A site that mixes carboxylates with exposed hydrophobic side chains poses a double problem: a binder must cover the greasy patches without leaving nearby charges stripped of water and unpaired. Acyl carrier protein from Bacillota presented such a surface to an antibody Fv. All structures here were predicted, and each effect on binding was judged from a model's scoring of the interface, not measured.

Target: MVFEKVAKILAEHKEIEVSEIHPESTLEELGLDSLDTVDLIMQFEDEFNVSLEMDEKIKTVGDIVKLIEDNME

Starting Fv: VH: QVQLQQWGAGLLKPSETLSLTCAVYGGSFSGSRLSWIRQPPGKGLEWIGEIRQTGITSYNPSLKSRVTMSVDTSKNQFSLKVSSVTAADTAVYFCARMDGRKYVFDVWGKGTTVTVSS VL: QSVLTQPPSASGTPGQRVSISCSGSSSIIDSIYVWWYQQLPGTAPKLLIFANNKRPSGVPDRFSGSKSGTSASLAISGLRSEDEADYYCAARNIFRNRVVFGTGTKVTVL

Predicted complex (target, then binder):
Amino acid sequence: MVFEKVAKILAEHKEIEVSEIHPESTLEELGLDSLDTVDLIMQFEDEFNVSLEMDEKIKTVGDIVKLIEDNME
Amino acid sequence: QVQLQQWGAGLLKPSETLSLTCAVYGGSFSGSRLSWIRQPPGKGLEWIGEIRQTGITSYNPSLKSRVTMSVDTSKNQFSLKVSSVTAADTAVYFCARMDGRKYVFDVWGKGTTVTVSS
Amino acid sequence: QSVLTQPPSASGTPGQRVSISCSGSSSIIDSIYVWWYQQLPGTAPKLLIFANNKRPSGVPDRFSGSKSGTSASLAISGLRSEDEADYYCAARNIFRNRVVFGTGTKVTVL
Repeated sequence: MVFEKVAKILAEHKEIEVSEIHPESTLEELGLDSLDTVDLIMQFEDEFNVSLEMDEKIKTVGDIVKLIEDNME
Repeated sequence: QVQLQQWGAGLLKPSETLSLTCAVYGGSFSGSRLSWIRQPPGKGLEWIGEIRQTGITSYNPSLKSRVTMSVDTSKNQFSLKVSSVTAADTAVYFCARMDGRKYVFDVWGKGTTVTVSS
Repeated sequence: QSVLTQPPSASGTPGQRVSISCSGSSSIIDSIYVWWYQQLPGTAPKLLIFANNKRPSGVPDRFSGSKSGTSASLAISGLRSEDEADYYCAARNIFRNRVVFGTGTKVTVL
């Protein structure tokens, strides 16, 4: 399940509990800076075997999950 | 330690297809990405694109219509093709490994000089 | 559409400090994860700094990196003749899924 894997990667990166991460959680609320975002996008690309382009409209974990799902085969 | 060896045709006529190969040896490539980067004489570096062992690619938009990258996983060999070459494609072409942990180019091939005649 | 601009040249005498800027201009937030490469004449580039300010094993501590906003800087303290080379910043633009190299800086040692 894409959300579960995304949440685990985010939780490991920020050293927080997976239970603190919800689809409506914003990247800002999770305290992700630009360095975090580059690292995470590349990790998601590797985990799901996709190529991703971020969009400034992407604000929540759910938005990231949809971005990944839209690029999966 | 991972090493990259590259080869291919060095002299082309306009409209021909540039074809280069980069072989990986001396260590694990797991989790890494292979990029092709070129440098015209006396100019800066230009990223052409990247490919993963799964075959997933990402290309520089300025070159995307002419570029094809592929991988032969049984030989650990990565290929670059650039179609319809012109004098503007004259450059030294490098392959480089992007490490899967730091996401930086930490291993480079020695470069292959490609000249497109007039 | 990211452009990483560097000064075309920089120079100093042995022992001096040289700084090289790398600045982005973009209609979209550029990556602020900057690498630096050293390219000696006739050779492939060599990784010098990654993650804005980290040095890989084997790179002298007289090379340092910093970043503020869309601008980054490489500093070479205690300049030596072997530092005469071309220097490139690089970044990944996650909005365009591509790597962008800076315009390059030629460092000359007097």

Numbering is sequential along each chain. The site comprised a largely helical stretch, target S34 to D46, and a loop, target N49 to E56. Each step mutated the reference, meaning the best design so far.

## Step 1: Two leucines

Heavy R52L with light Y33L was far inferior to the starting reference by the score. Heavy R52, in CDR-H2, had formed a salt bridge with target D46, packed against E45, and hydrogen-bonded to S51 and the backbones of E45 and V50. Light Y33 had rested on target L35 and D39. The variant could not be placed reliably, plausibly because leucine cannot replace arginine's polar bonds.

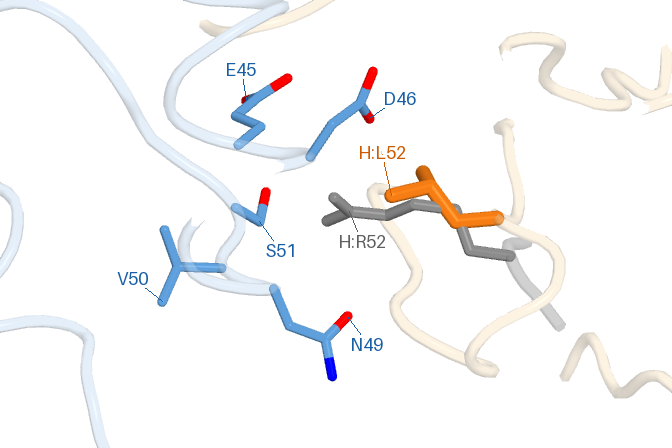
Heavy R52L, with the old side chain gray, the new one orange, and target E45, D46, N49, V50 and S51 blue. Here and below, any dashes link polar atoms that lie close in one sampled model; the text counts only contacts that most of the models share.

## Step 2: Heavy 34 and 103

Heavy L34W/Y103L scored as inferior. In CDR-H3, the leucine kept tyrosine's packing against target M42 but lost its hydrogen bond to D46. Heavy 34 made no consistent contact in either form. Heavy R33 gained packing with target M42, while heavy R52 lost its bond to target S51. Either the unreplaced hydrogen bonds or tryptophan's bulk could explain the decline.

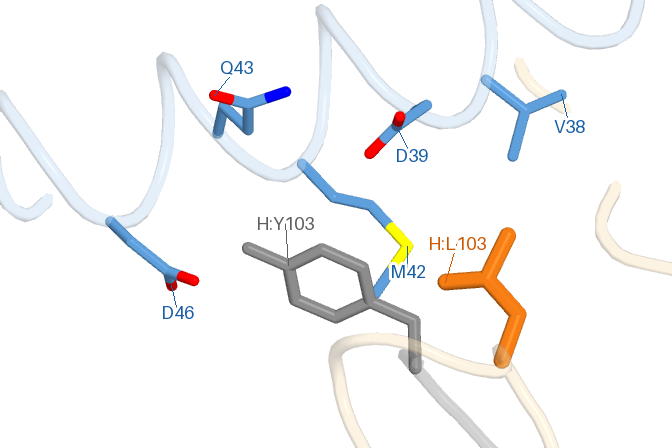
Heavy Y103L beside target D39, M42, Q43 and D46.

## Step 3: Within CDR-H2

By the score, heavy R52Y/T57L was far inferior. The arginine had tied the target's helix to its loop, and the backbone of heavy T57 had bonded to target S51. No trustworthy complex emerged. Tyrosine can donate a hydrogen bond, but probably could not stand in for a charged group with several donors.

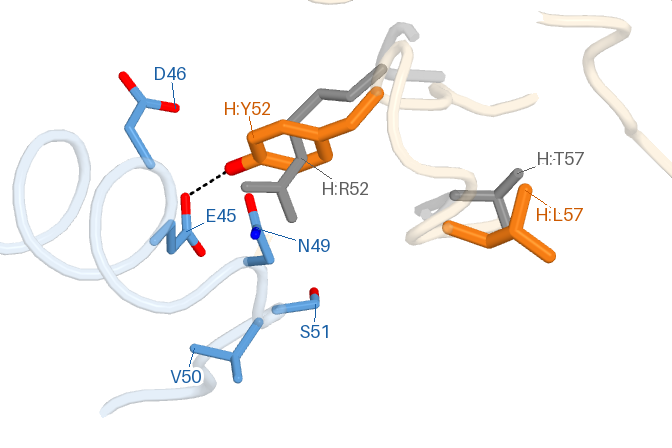
Heavy R52Y/T57L with target E45, D46 and S51.

## Step 4: Light 32 and 92

Light I32Y/R92G proved far inferior too, leaving the binding geometry uncertain. Light I32 had only grazed target S34 and L35, whereas light R92 had lain against target M42. Glycine may have removed that cover and loosened CDR-L3, though crowding by the tyrosine was also possible.

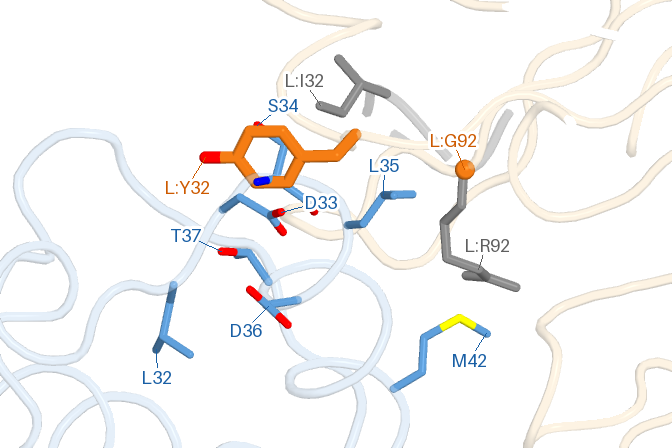
Light I32Y/R92G laid onto the reference pose, near target S34, L35 and M42.

## Step 5: Two lysines

Pairing heavy R33K with light R96K gave a far inferior score and no dependable structure. Heavy R33, in CDR-H1, had formed salt bridges with target E45 and D46 and bonded to the M42 backbone. Light R96 had merely brushed target E53. Lysine keeps the charge but lacks the broad guanidinium group that probably let heavy R33 engage several partners at once.

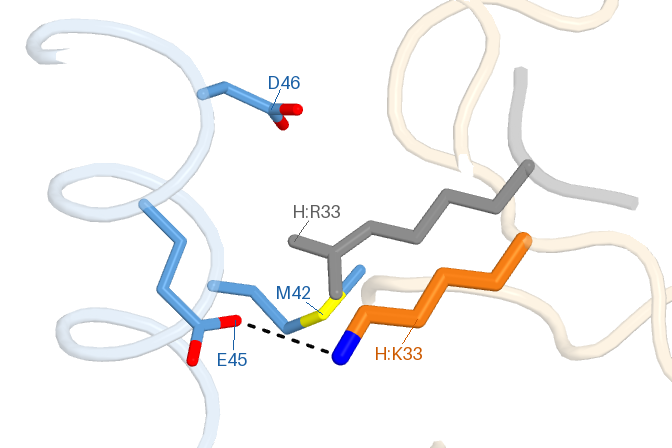
Heavy R33K with target M42, E45 and D46.

## Step 6: Three smaller side chains

Heavy R33N with light I29V/N52S was far inferior, and the model found no convincing placement. Light I29 had lacked a steady contact and light N52 had scarcely reached target L35. The likeliest cost was therefore at heavy 33, where short, neutral asparagine could not form salt bridges.

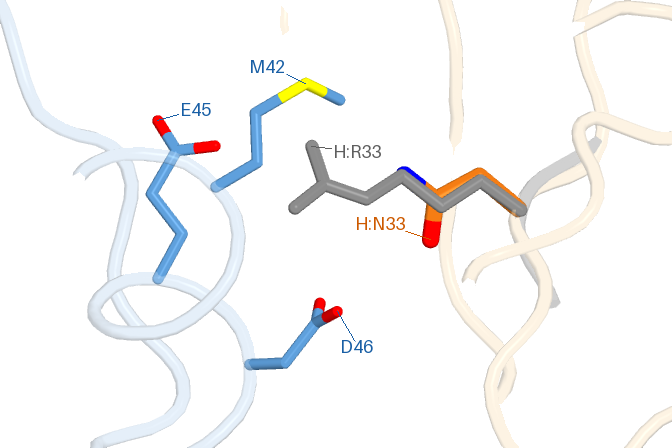
Heavy R33N overlaid on the reference pose, beside target M42, E45 and D46.

## Step 7: Heavy 31 and 52

The score rated heavy G31D/R52Q far inferior, and its contacts could not be assigned. Glutamine offers hydrogen bonds but no charge to pair with target D46. Heavy G31 had skimmed that same carboxylate, so aspartate there may have added repulsion.

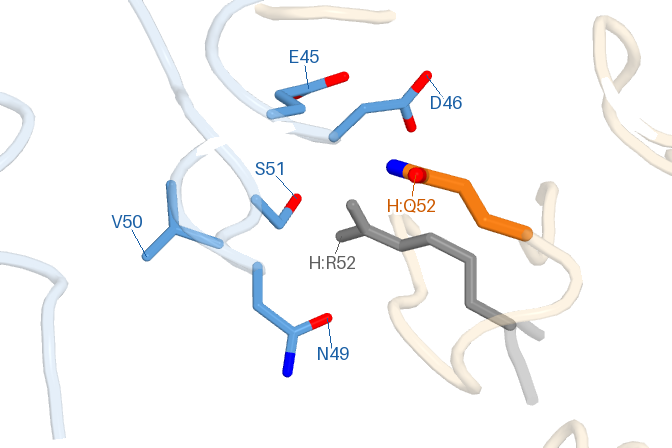
Heavy R52Q with target E45, D46, V50 and S51.

## Step 8: Both CDR3 loops

Heavy M98D with light F95W came out far inferior, without a credible binding mode. Heavy M98 had sat at the edge of target M42, and light F95 had packed along target M54, D55 and E56. A carboxylate beside methionine on an acidic surface could be costly, as could an oversized ring against the loop.

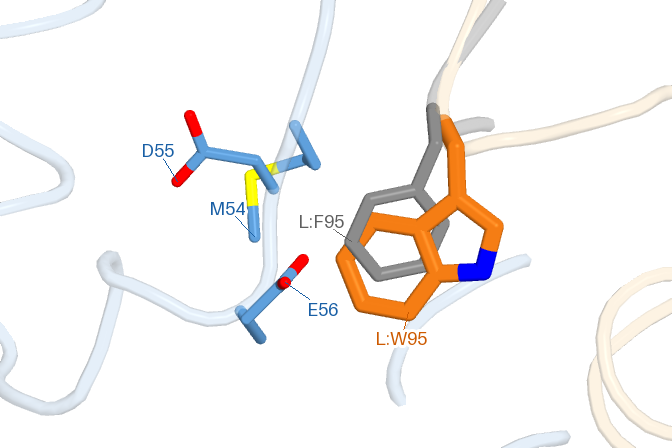
Light F95W beside target M54, D55 and E56.

## Step 9: Heavy 57 and light 96

Heavy T57L with light R96K scored about level with the reference and was not kept. Heavy 57 and heavy R52 lost their bonds to target S51, while light N97 gained one. Light 96 stayed marginal to target E53. This tolerance suggested that heavy R52Y and heavy R33K had caused the large losses in steps 3 and 5.

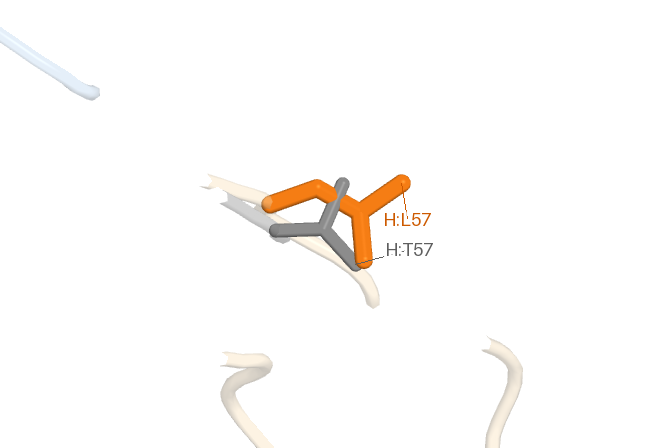
Heavy T57L, with no target residue near enough to draw.

## Step 10: Heavy 31 and 58

Heavy G31P/S58N was superior by the score and became the reference. Proline gave up glycine's faint contact with target D46, and asparagine, like serine, only brushed target S51. The contacts did not explain the gain, although proline might have stiffened CDR-H1 near heavy R33.

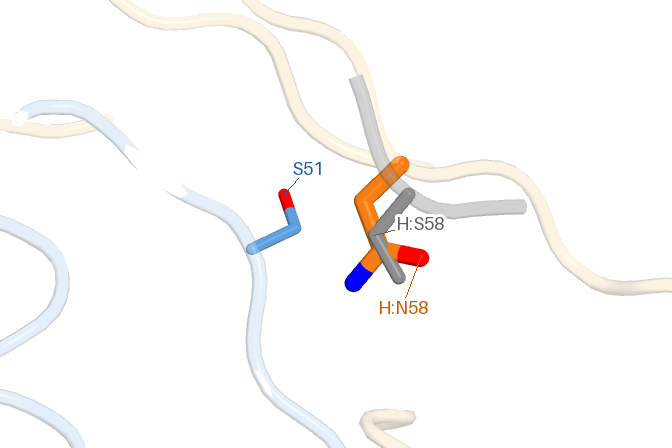
Heavy S58N beside target S51.

## Step 11: Heavy 33 and 100

Against the new reference, heavy R33Y/G100I was far inferior and yielded no reliable arrangement. Heavy G100 had barely reached target D46, and isoleucine would offer that carboxylate only hydrocarbon. Tyrosine, like lysine and asparagine before it, presumably could not reproduce the hold of heavy R33 on target E45 and D46.

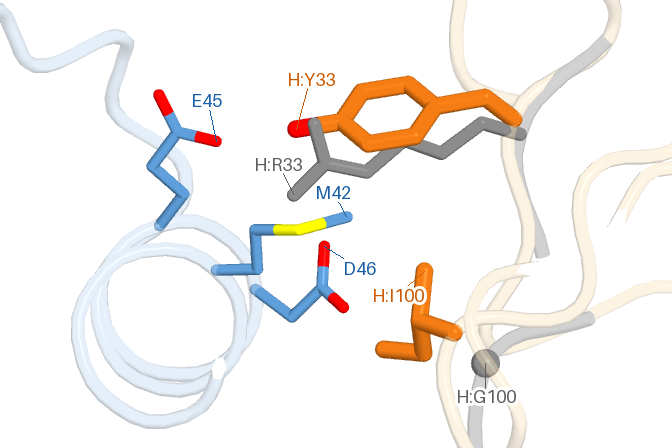
Heavy R33Y/G100I laid onto the reference pose, with target M42, E45 and D46.

## Step 12: Heavy 54 and 105

Heavy T54N/F105I earned a superior score and was carried forward. Asparagine kept threonine's hydrogen bond to target N49 but not its packing, and heavy 105 had no stable target contact before or after. Elsewhere, heavy M98 settled against target M42, heavy E50 no longer lay close to the like-charged target E45, and light N97 stopped packing against target L52. Better methionine cover and less repulsion may have helped, but neither mutation could be credited alone.

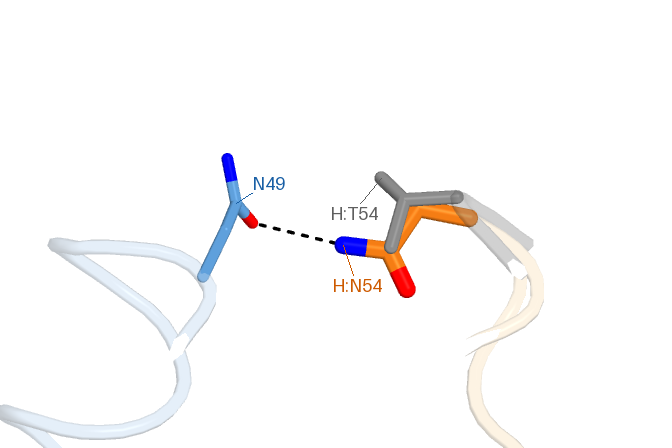
Heavy T54N beside target N49.

## Step 13: Light 30 and 95

Light D30L/F95R was inferior by the score. Light 30 lost a backbone hydrogen bond to target S34. Arginine at light 95 still packed against target D55 and made a backbone-to-backbone bond with M54, but lost phenylalanine's packing on that methionine. Added positive charge apparently did not make up for these losses, even on an acidic target.

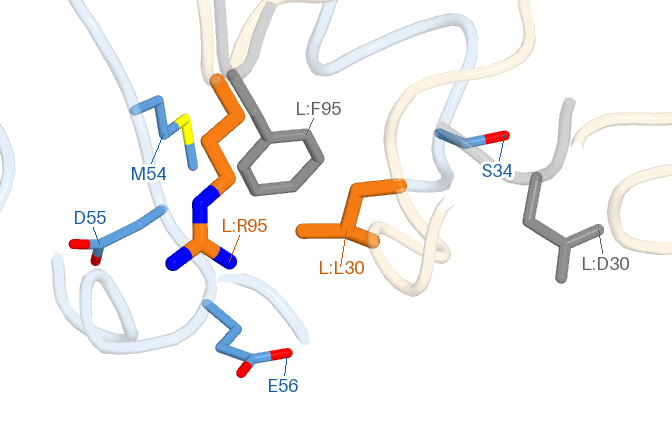
Light D30L/F95R with target S34, M54, D55 and E56.

## Step 14: CDR-H3 and CDR-L1

Heavy G100R/Y103L with light Y33V scored as superior and replaced the reference. Where glycine had made no steady contact, heavy R100 formed salt bridges with target D39 and D46 and lay against M42. Heavy 103 shifted its packing from target M42 and Q43 to L35 and D39. Light Y33 had covered target L35 and V38 and bonded to D39, whereas valine covered S34 and L35.

The smaller residues may have made room for arginine to take over target D39. That would fit heavy Y103L faring differently here than in step 2, though no variant separated the contributions.

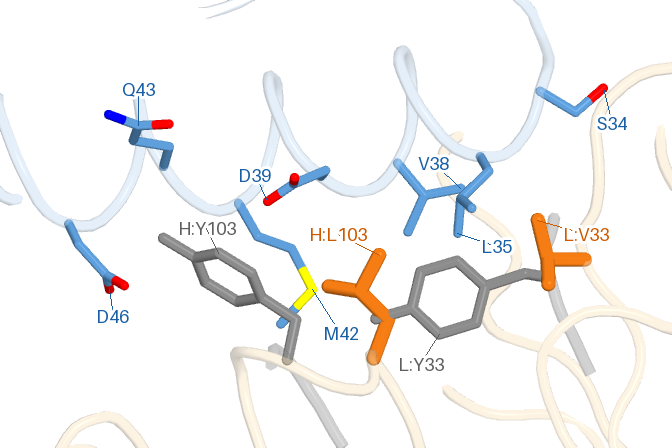
Heavy Y103L and light Y33V with target S34, L35, D39 and M42.

## Step 15: Heavy 56 and light 32

An inferior score followed heavy I56V with light I32E. Valine, one carbon smaller, reduced isoleucine's packing against target N49 to a glancing touch. The glutamate only skirted target S34 and V38, but light D30 lost its bond to S34 and light V33 its packing there. Contact thus thinned at both ends of the site, a plausible cause of the decline.

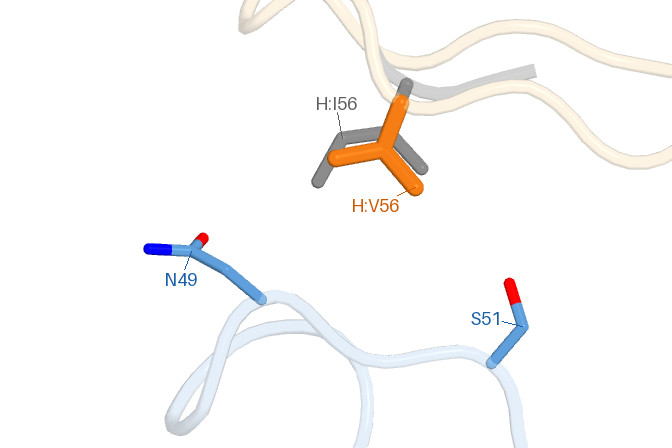
Heavy I56V beside target N49 and S51.

## Step 16: Heavy 56 and light 92

Heavy I56D with light R92M was far inferior by the score, and its pose was unresolved. Heavy I56 had packed against target N49, and light R92 against target M42. Aspartate may have traded packing for repulsion from the acidic surface. Methionine could in principle still pack, but would remove a positive charge.

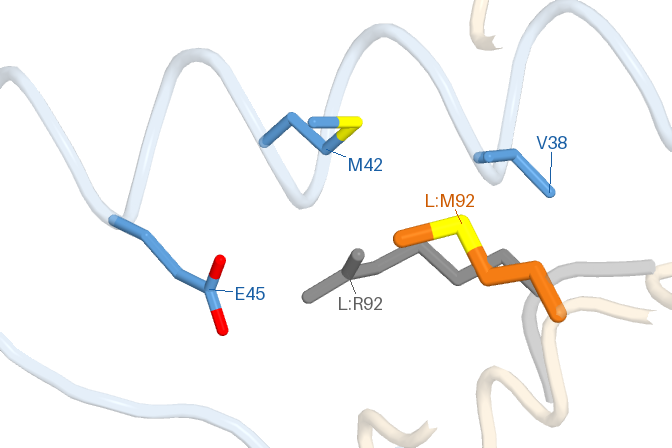
Light R92M with target V38, M42 and E45.

## What the predictions favored

The best design came from step 14 and carried heavy G31P/T54N/S58N/G100R/Y103L/F105I and light Y33V. It was far superior to the start by the score, with a confidently predicted interface.

Final Fv: VH: QVQLQQWGAGLLKPSETLSLTCAVYGGSFSPSRLSWIRQPPGKGLEWIGEIRQNGITNYNPSLKSRVTMSVDTSKNQFSLKVSSVTAADTAVYFCARMDRRKLVIDVWGKGTTVTVSS VL: QSVLTQPPSASGTPGQRVSISCSGSSSIIDSIVVWWYQQLPGTAPKLLIFANNKRPSGVPDRFSGSKSGTSASLAISGLRSEDEADYYCAARNIFRNRVVFGTGTKVTVL

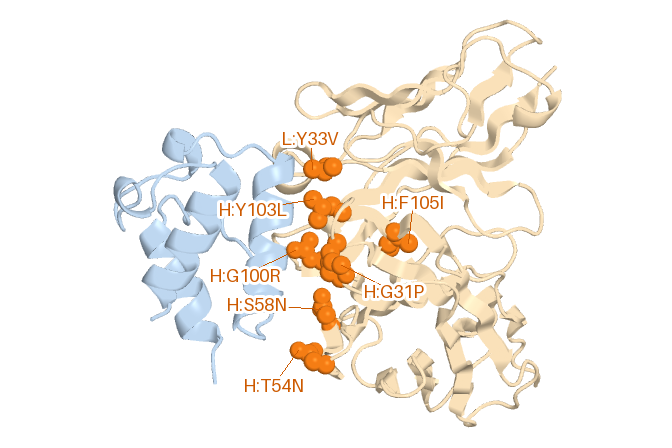
The final complex, with the target pale blue, the binder pale orange and the mutated side chains as orange spheres.

The predictions favored arginines around the target's helical carboxylates: heavy R33 at E45 and D46, heavy R52 at D46 and the adjoining backbone, and heavy R100, introduced with smaller residues at heavy 103 and light 33, at D39 and D46.

They also favored close packing around those charges. Heavy M98 and light R92 covered target M42, heavy L103 and light V33 covered target L35, light I94 and F95 covered target M54, and heavy I56 met target N49. Hydrogen bonds completed the interface, from heavy N54 to target N49, light D30 to target S34, and light N97 to target E45 and the L52 backbone.

The clearest thing to avoid was replacing heavy R33, even with lysine, or heavy R52. Variants that added an acidic residue or replaced light R92 or F95 were also inferior in predicted binding, although those mutations always came with others, so their individual costs remained uncertain.